Engineering an antibody Fv against a Sphingomonas MmcQ/YjbR family protein

The target was an MmcQ/YjbR family DNA-binding protein from Sphingomonas, with this sequence: MTDVSPVLARVRAVALLLPDVEERTQDGHSFVVGDAAFVRVRDGENGAAVVQVLDDVHHWADVAIGADTDWTLVEDRIAHSWELAAPRDLLEAGGR

The starting binder was an antibody Fv: VH: QVQLVQSGAEVKKPGASVKVSCKASGYGFSLLRLHWVRQAPGQGLEWMGYIFPATDSTSYHQNFKDRVTMTRDTSISTAYMELSRLRSDDTAVYYCARASQGKKALFALHIWGQGTTVTVSS VL: DIVMSQSPSSLSASVGDRVTITCKSSQSIFWERLNKNLLAWYQQKPGKSPKLLIYWASNRASGVPDRFSGSGSGTDFTLTISSLQPEDFATYYCQQSYKSPTFGQGTKLEIK

Predicted structure:
Amino acid sequence: MTDVSPVLARVRAVALLLPDVEERTQDGHSFVVGDAAFVRVRDGENGAAVVQVLDDVHHWADVAIGADTDWTLVEDRIAHSWELAAPRDLLEAGGR
Amino acid sequence: QVQLVQSGAEVKKPGASVKVSCKASGYGFSLLRLHWVRQAPGQGLEWMGYIFPATDSTSYHQNFKDRVTMTRDTSISTAYMELSRLRSDDTAVYYCARASQGKKALFALHIWGQGTTVTVSS
Amino acid sequence: DIVMSQSPSSLSASVGDRVTITCKSSQSIFWERLNKNLLAWYQQKPGKSPKLLIYWASNRASGVPDRFSGSGSGTDFTLTISSLQPEDFATYYCQQSYKSPTFGQGTKLEIK
């Protein structure tokens, strides 16, 4: 069982490394680039934390979090979601 | 403490290929673009391209686009730059460099590897 | 490519001097999204990797002495060393990151 608070702290540390990210707390905890949310942290069933990211069709998909979570994979999913949500000019700066 | 450690010096003949590795220590390997920059003897810095390790997306400078391949292995936090069809004017020091993070230093190259000398001679 | 032109190509100066290096880009590198000029300055000593000094035209990187300052906007940029020290002997490069990164040709600073 993984408490939401440590998971949120770790997601925050990852998400804020990415360009132009802000945290929003109005409806739970989400992270936005521009004005588009790309990762959010929610309470799941039985109190376990759930991380949600965009998939390739811009639908929210769950990333399961547990004691043996490979955080390298979670970080990759968060970065991919950021790329899907980011404004074009942000993606193109620095050689894209 | 963040470091980029590159593979050792290479001596190659014209027409061969070279593959330089760049291992990152610390956190955030996947989350930041990793750039490759070279410097010919007595010359300035020349940007070759970058890879975004999380998504495997790349951007190559036009001068290298048909000869360079940038890859990564996230399980060992290592990026690779392969340059093919080498010629004598590819003799240079090759650097990997990491983009700065967050809002404050977008696209500046804060962390540099020690450089890898590639010598191309007959 | 955005061409970055540095001036001068080399100079000699004495410890304590004020030194100014200029960099001009072939087009504006001002980025409206963040209201910043995407211009960096690097110091490189012989046999060493470049070291970031200044980002966004005017912001010092962590650990850079305050005698280093950057200014300018749009296409015209300046690196200033207010009181030259012996350890400032190096080559200096500007770099834009508005599009595919390009570097100036370098300015070699020699200490008398």

The site spanned three stretches of the target. The first ran from helical V14 and L17 through a loop bearing P19 and D20 to E22. The second was a helical face presenting E75, D76, A79, H80 and E83. The third comprised P87, a short helix from D89 to E92, and the tail from A93 to R96.

Binder residues are marked VH or VL, and unmarked residues belong to the target. Numbering is sequential along each chain and follows no antibody scheme. All structures and binding effects described here were computed rather than measured. Each mutant was compared with the parent, meaning the best design up to that point.

1. VH S30D was combined with VH S59R. VH S30 had donated a hydrogen bond to D76, while VH S59 had only grazed G95 and R96. The pair was predicted to be deleterious and was dropped. No reliable pose emerged. An aspartate facing D76 could have introduced charge repulsion, although the bulky arginine may also have contributed.

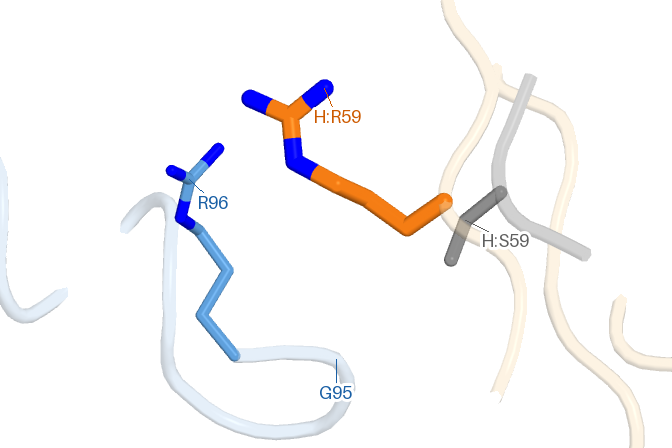
VH S59R is shown with the old side chain in gray, the new one in orange, and target G95 and R96 in blue. These views use one predicted model apiece and draw its polar contacts as dashes; a bond that most other predictions lack is treated as absent in the text.

2. VL R33S and VL P101S introduced two serines. VL R33 had formed salt bridges with D20 and D89 and rested against P87, and VL P101 had lain against G94. This mutant was a poorer predicted binder, so the parent stood. It could not be placed on the target with confidence. Serine lacks the reach and charge to bridge acidic residues, a plausible cost that could not be separated from the loss of the proline.

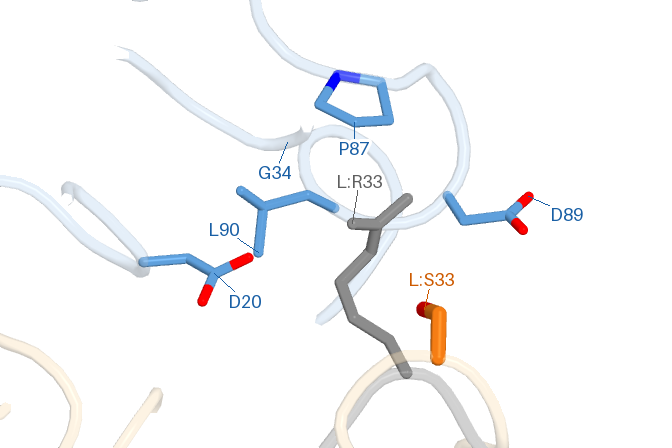
VL R33S is shown with target D20, P87, D89 and L90.

3. VH F52M replaced a ring that lay against A79 and E83, and VL R33Q replaced the arginine paired with D20 and D89. The predicted effect was negative, and neither edit was kept. The binding geometry was uncertain. Glutamine is polar but cannot form salt bridges, and methionine offers a flexible chain instead of a flat face, so either edit could have been responsible.

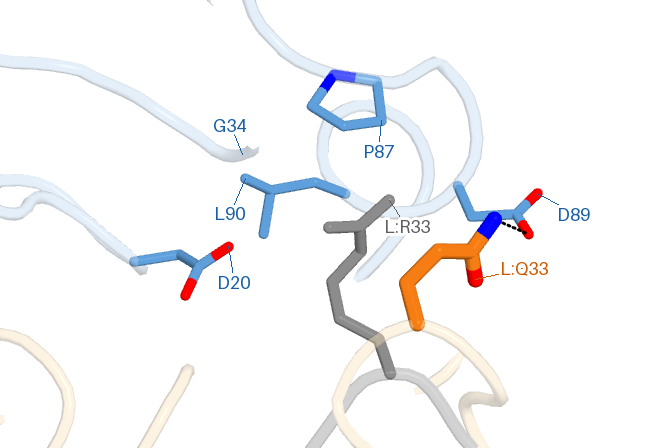
Target D20, P87, D89 and L90 are drawn around VL R33Q.

4. VH L32F altered a CDR-H1 leucine that had only brushed L17. The modelled interface improved, and this mutant became the parent. The phenylalanine packed against L17, while VH Y27, VH L31 and VH Q101 gave up their contacts with that residue and VH Q101 met P19 instead. The larger ring probably covered a hydrophobic side chain that leucine had scarcely reached.

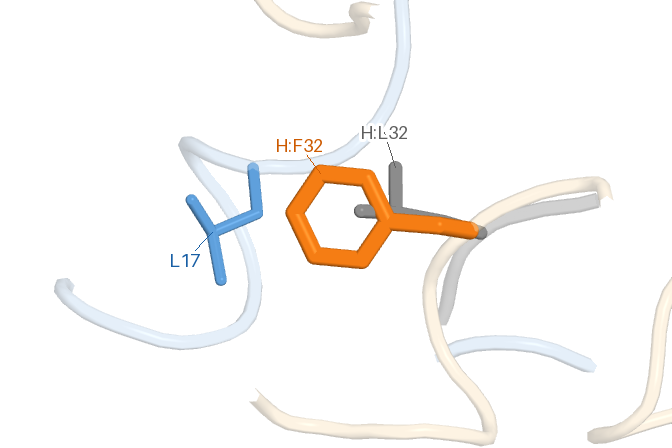
VH L32F is shown beside target L17.

5. VL P101G removed the proline ring that rested on G94. The edit was predicted to be harmful and was not retained. Glycine made no steady target contact, and the backbone hydrogen bond between VL K99 and G95 disappeared, although VH F52 gained a contact with W82. Proline probably both supplied a surface for the target's tail and held CDR-L3 in shape for backbone pairing.

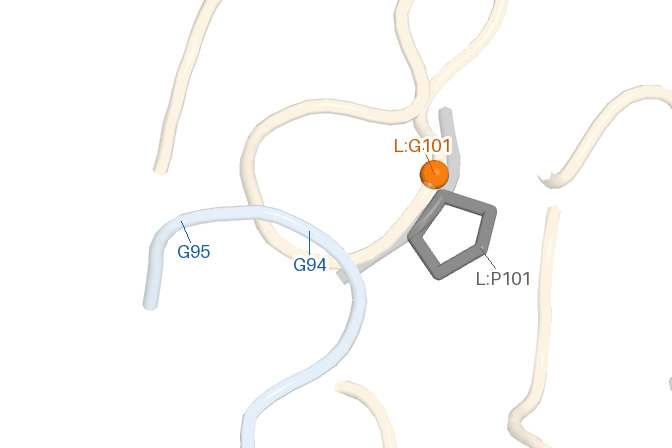
VL P101G is shown with target G94 and G95.

6. VH A54K lengthened a small side chain lying against D76, while VL R33V shortened the one that reached D20, D89 and P87. The predicted effect was strongly negative, and the parent was unchanged. Modelling gave no dependable pose. Lysine might seem suited to a neighbouring aspartate, but it may have lacked room, and valine could not have preserved the salt bridges. Their separate costs were unknown.

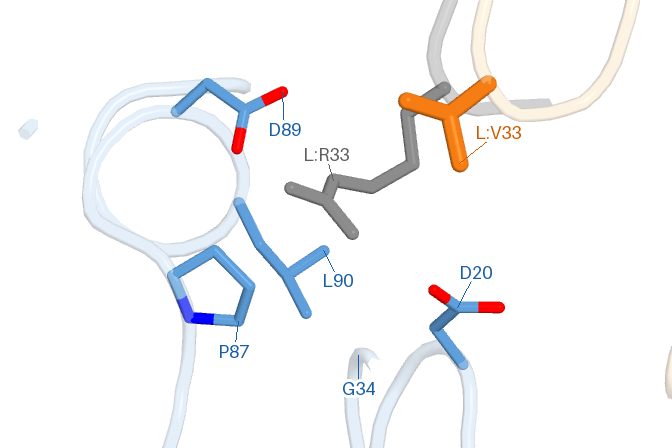
VL R33V is shown near target D20, P87, D89 and L90, with the mutant laid onto the parent's pose.

7. VH A54Y and VH T55N changed adjacent CDR-H2 residues. The alanine had touched D76, and the threonine had packed against H80 and E83 and hydrogen-bonded to the latter. The result was a much poorer predicted binder, which was set aside. Its contacts could not be assigned reliably. Tyrosine may have crowded the target helix, and asparagine may have failed to reproduce the packing of the branched threonine.

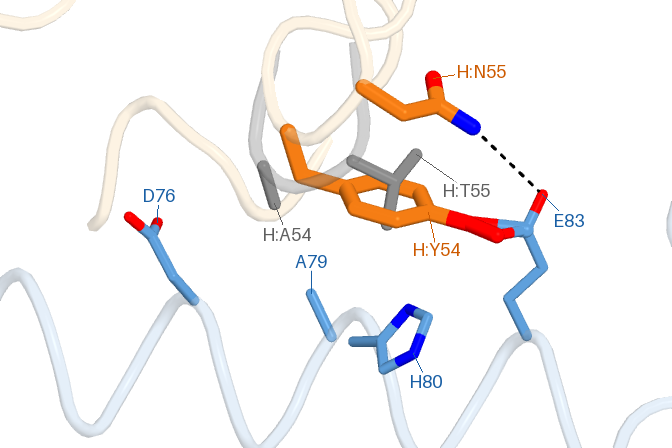
VH A54Y and VH T55N are shown with target D76, A79, H80 and E83.

8. VH K104E reversed the charge of a residue with no steady target contact. It came with VL W31F, at a tryptophan that lay against D89, L90 and A93 and hydrogen-bonded to D89. Together they were predicted to be beneficial, and both were carried forward. Phenylalanine kept the packing without the hydrogen bond, VH E104 made no steady contact either, and VH F107 lost its contact with G94. The tryptophan's hydrogen bond thus appeared dispensable, but the contacts did not explain the gain or show which edit supplied it.

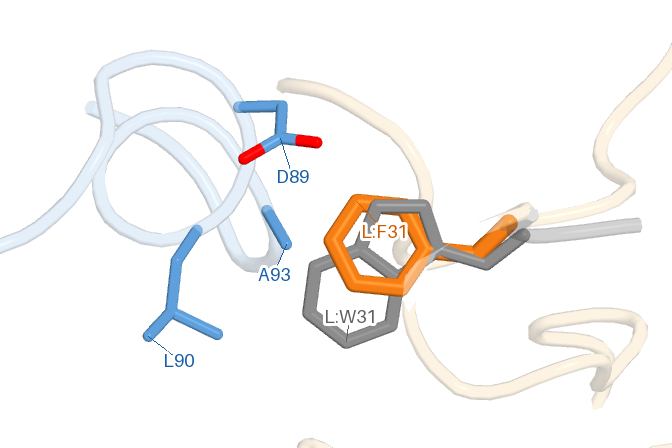
Target D89, L90 and A93 are drawn beside VL W31F.

9. VH A54Y was next made alone, again replacing the methyl group against D76. The modelled interface deteriorated sharply, and the alanine stayed. Tyrosine hydrogen-bonded to D56 and packed against D56 and H80, and VH R33 gained a salt bridge with E83. However, VH R33 lost its hydrogen bond to the A93 backbone, VH F52 left A79, and VH T55 left H80. The large ring apparently shifted the binder, making new contacts at the expense of a better overall fit.

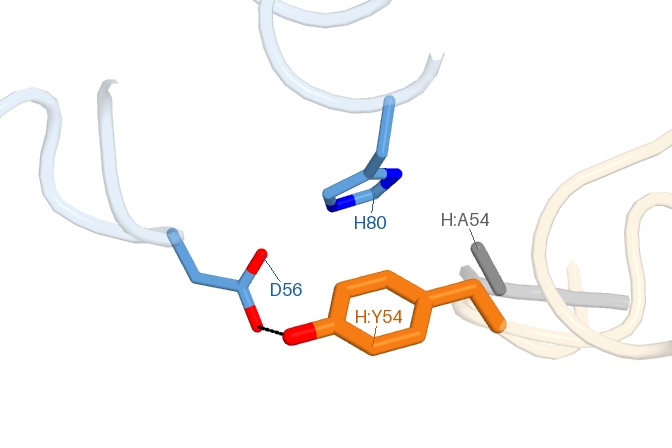
VH A54Y is shown with target D56 and H80, with the parent laid onto the mutant's pose.

10. VH L31W changed a leucine that, in the current parent, nestled against V14 and L17. It was predicted to be highly deleterious and was discarded. No trustworthy pose was obtained. Since both side chains are hydrophobic, size and shape were the likely problem: the rigid indole may not have fitted the space that leucine occupied.

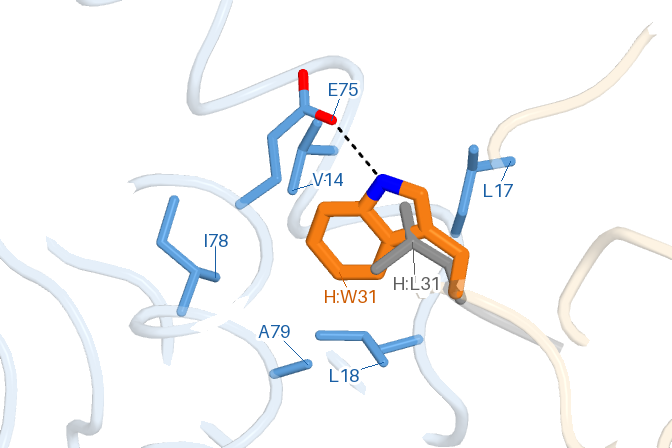
VH L31W is shown among target V14, L17, L18, E75, I78 and A79.

11. VH S30T was paired with VL S97L. VH S30 had hydrogen-bonded to D76, and the backbone of VL S97 to that of G94. This mutant was a far poorer predicted binder, and both serines were retained. Both hydrogen bonds survived in the model, and threonine added packing against D76, so the contacts did not account for the result. Strain from the added bulk within either loop was one possibility.

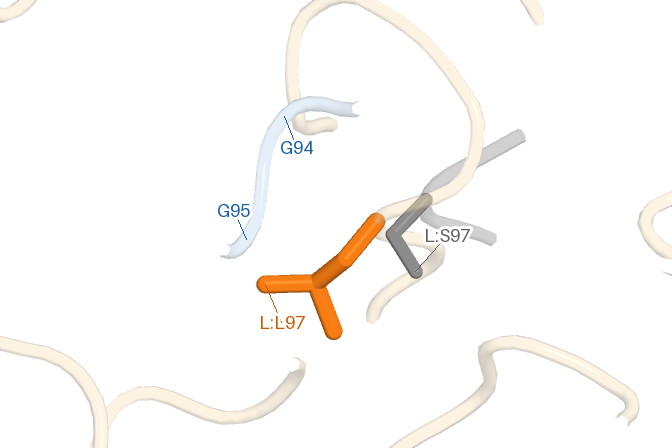
VL S97L is shown with target G94 and G95.

12. VL F31L put an aliphatic side chain in place of the ring covering D89, L90 and A93. The edit was predicted to be roughly neutral, and the parent kept its phenylalanine. Leucine packed only against D89, while VL L34 gained a contact with D20. That contact may have offset the lost packing, and an aromatic ring did not appear essential here.

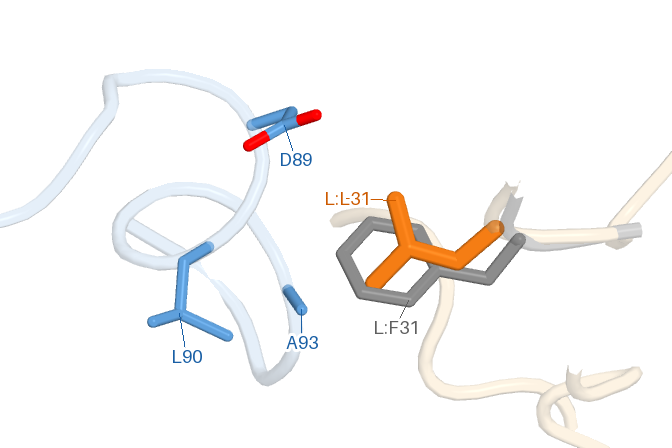
VL F31L is shown beside target D89, L90 and A93.

13. VH G28T added a side chain where there had been no steady target contact, and VL Y98F removed the hydroxyl from a ring that skimmed E92 and A93. The predicted effect was positive, making this mutant the parent. Threonine lightly touched L17 and E75, and phenylalanine remained as marginal as the tyrosine had been. These faint contacts offered little explanation. Replacing glycine may have steadied CDR-H1, but neither edit was tested alone.

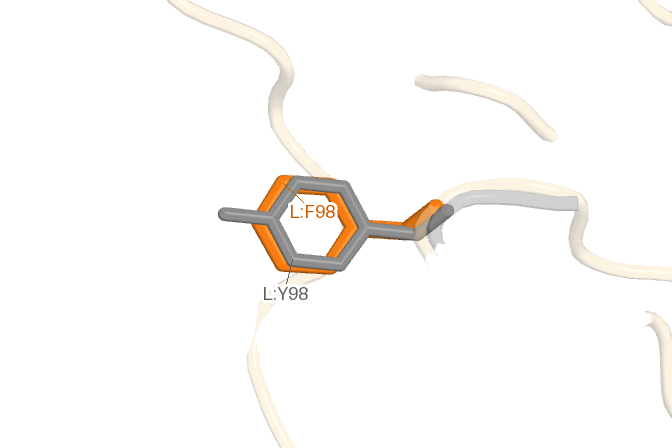
VL Y98F is shown with no target residue near enough to be drawn.

14. VH Q101I and VL P101W changed residues that packed against P19 and G94, respectively. The combination was predicted to be very harmful and was not adopted. Isoleucine left P19 and only grazed L17, while tryptophan still met G94. VH S59 gained packing against R96, but the hydrogen bond from VH R33 to the A93 backbone was lost, as were the contact of VH F52 with A79 and a salt bridge between VL K99 and E92. These scattered losses suggested a shifted interface, perhaps from tryptophan crowding the tail, though isoleucine may have shared the cost.

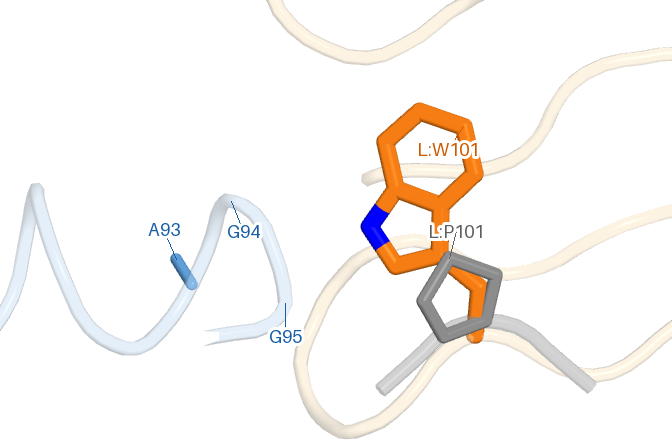
Target A93, G94 and G95 are drawn with VL P101W.

15. VH L31Q replaced the leucine against V14 and L17, and VL F31R replaced the ring against D89, L90 and A93. The pair was predicted to be strongly deleterious, leaving the parent in place. The model did not settle on a convincing pose. Both edits put polar groups where nonpolar surfaces had met, which probably outweighed any attraction between the arginine and D89.

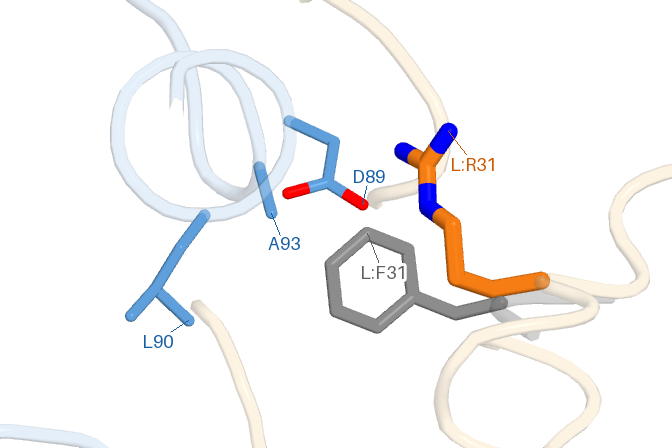
VL F31R is shown near target D89, L90 and A93, with the mutant laid onto the parent's pose.

The best design overall was mutant 13, a far better predicted binder than the starting Fv. It carried VH G28T, VH L32F, VH K104E, VL W31F and VL Y98F.

Its sequence was: VH: QVQLVQSGAEVKKPGASVKVSCKASGYTFSLFRLHWVRQAPGQGLEWMGYIFPATDSTSYHQNFKDRVTMTRDTSISTAYMELSRLRSDDTAVYYCARASQGKEALFALHIWGQGTTVTVSS VL: DIVMSQSPSSLSASVGDRVTITCKSSQSIFFERLNKNLLAWYQQKPGKSPKLLIYWASNRASGVPDRFSGSGSGTDFTLTISSLQPEDFATYYCQQSFKSPTFGQGTKLEIK

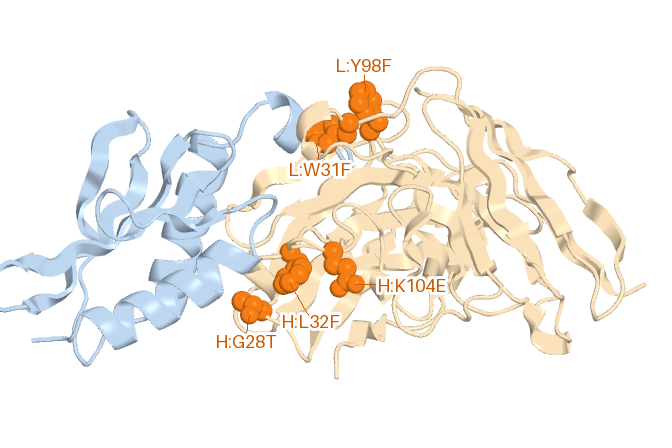
The final complex is shown with the target in pale blue, the binder in pale orange, and side chains that differ from the start as orange spheres.

Around V14, L17 and P19, the predictions favored hydrophobic side chains of suitable size: phenylalanine over leucine at VH 32, but leucine over tryptophan at VH 31. VH Q101 and VH L106 covered P19. The packing of VH F32 against L17 was not among the final model's main contacts, so part of its benefit may have been indirect.

Along the helix from D76 to E83, the favored arrangement had a small residue at VH 54, an aromatic face at VH 52, and hydroxyl groups at VH 55 and VH 57 to hydrogen-bond with E83. Near D89 and L90, it had a nonpolar residue at VL 31, either phenylalanine or leucine, and arginine at VL 33 for a salt bridge with D89. Every mutant lacking that arginine was a poorer predicted binder, although each also carried a second edit.

The target's C-terminal end was held largely through its backbone, by hydrogen bonds from VH R33, VH S59 and the main chain of VL S97 and VL K99, with the lysine also pairing with E92. VH W47, VH Y50, VH F107 and VL P101 supplied the packing. Overall, the predictions favored keeping that proline, avoiding large rings at VH 31 and VH 54, and treating added bulk beside the tail or polar groups on the hydrophobic patches with caution.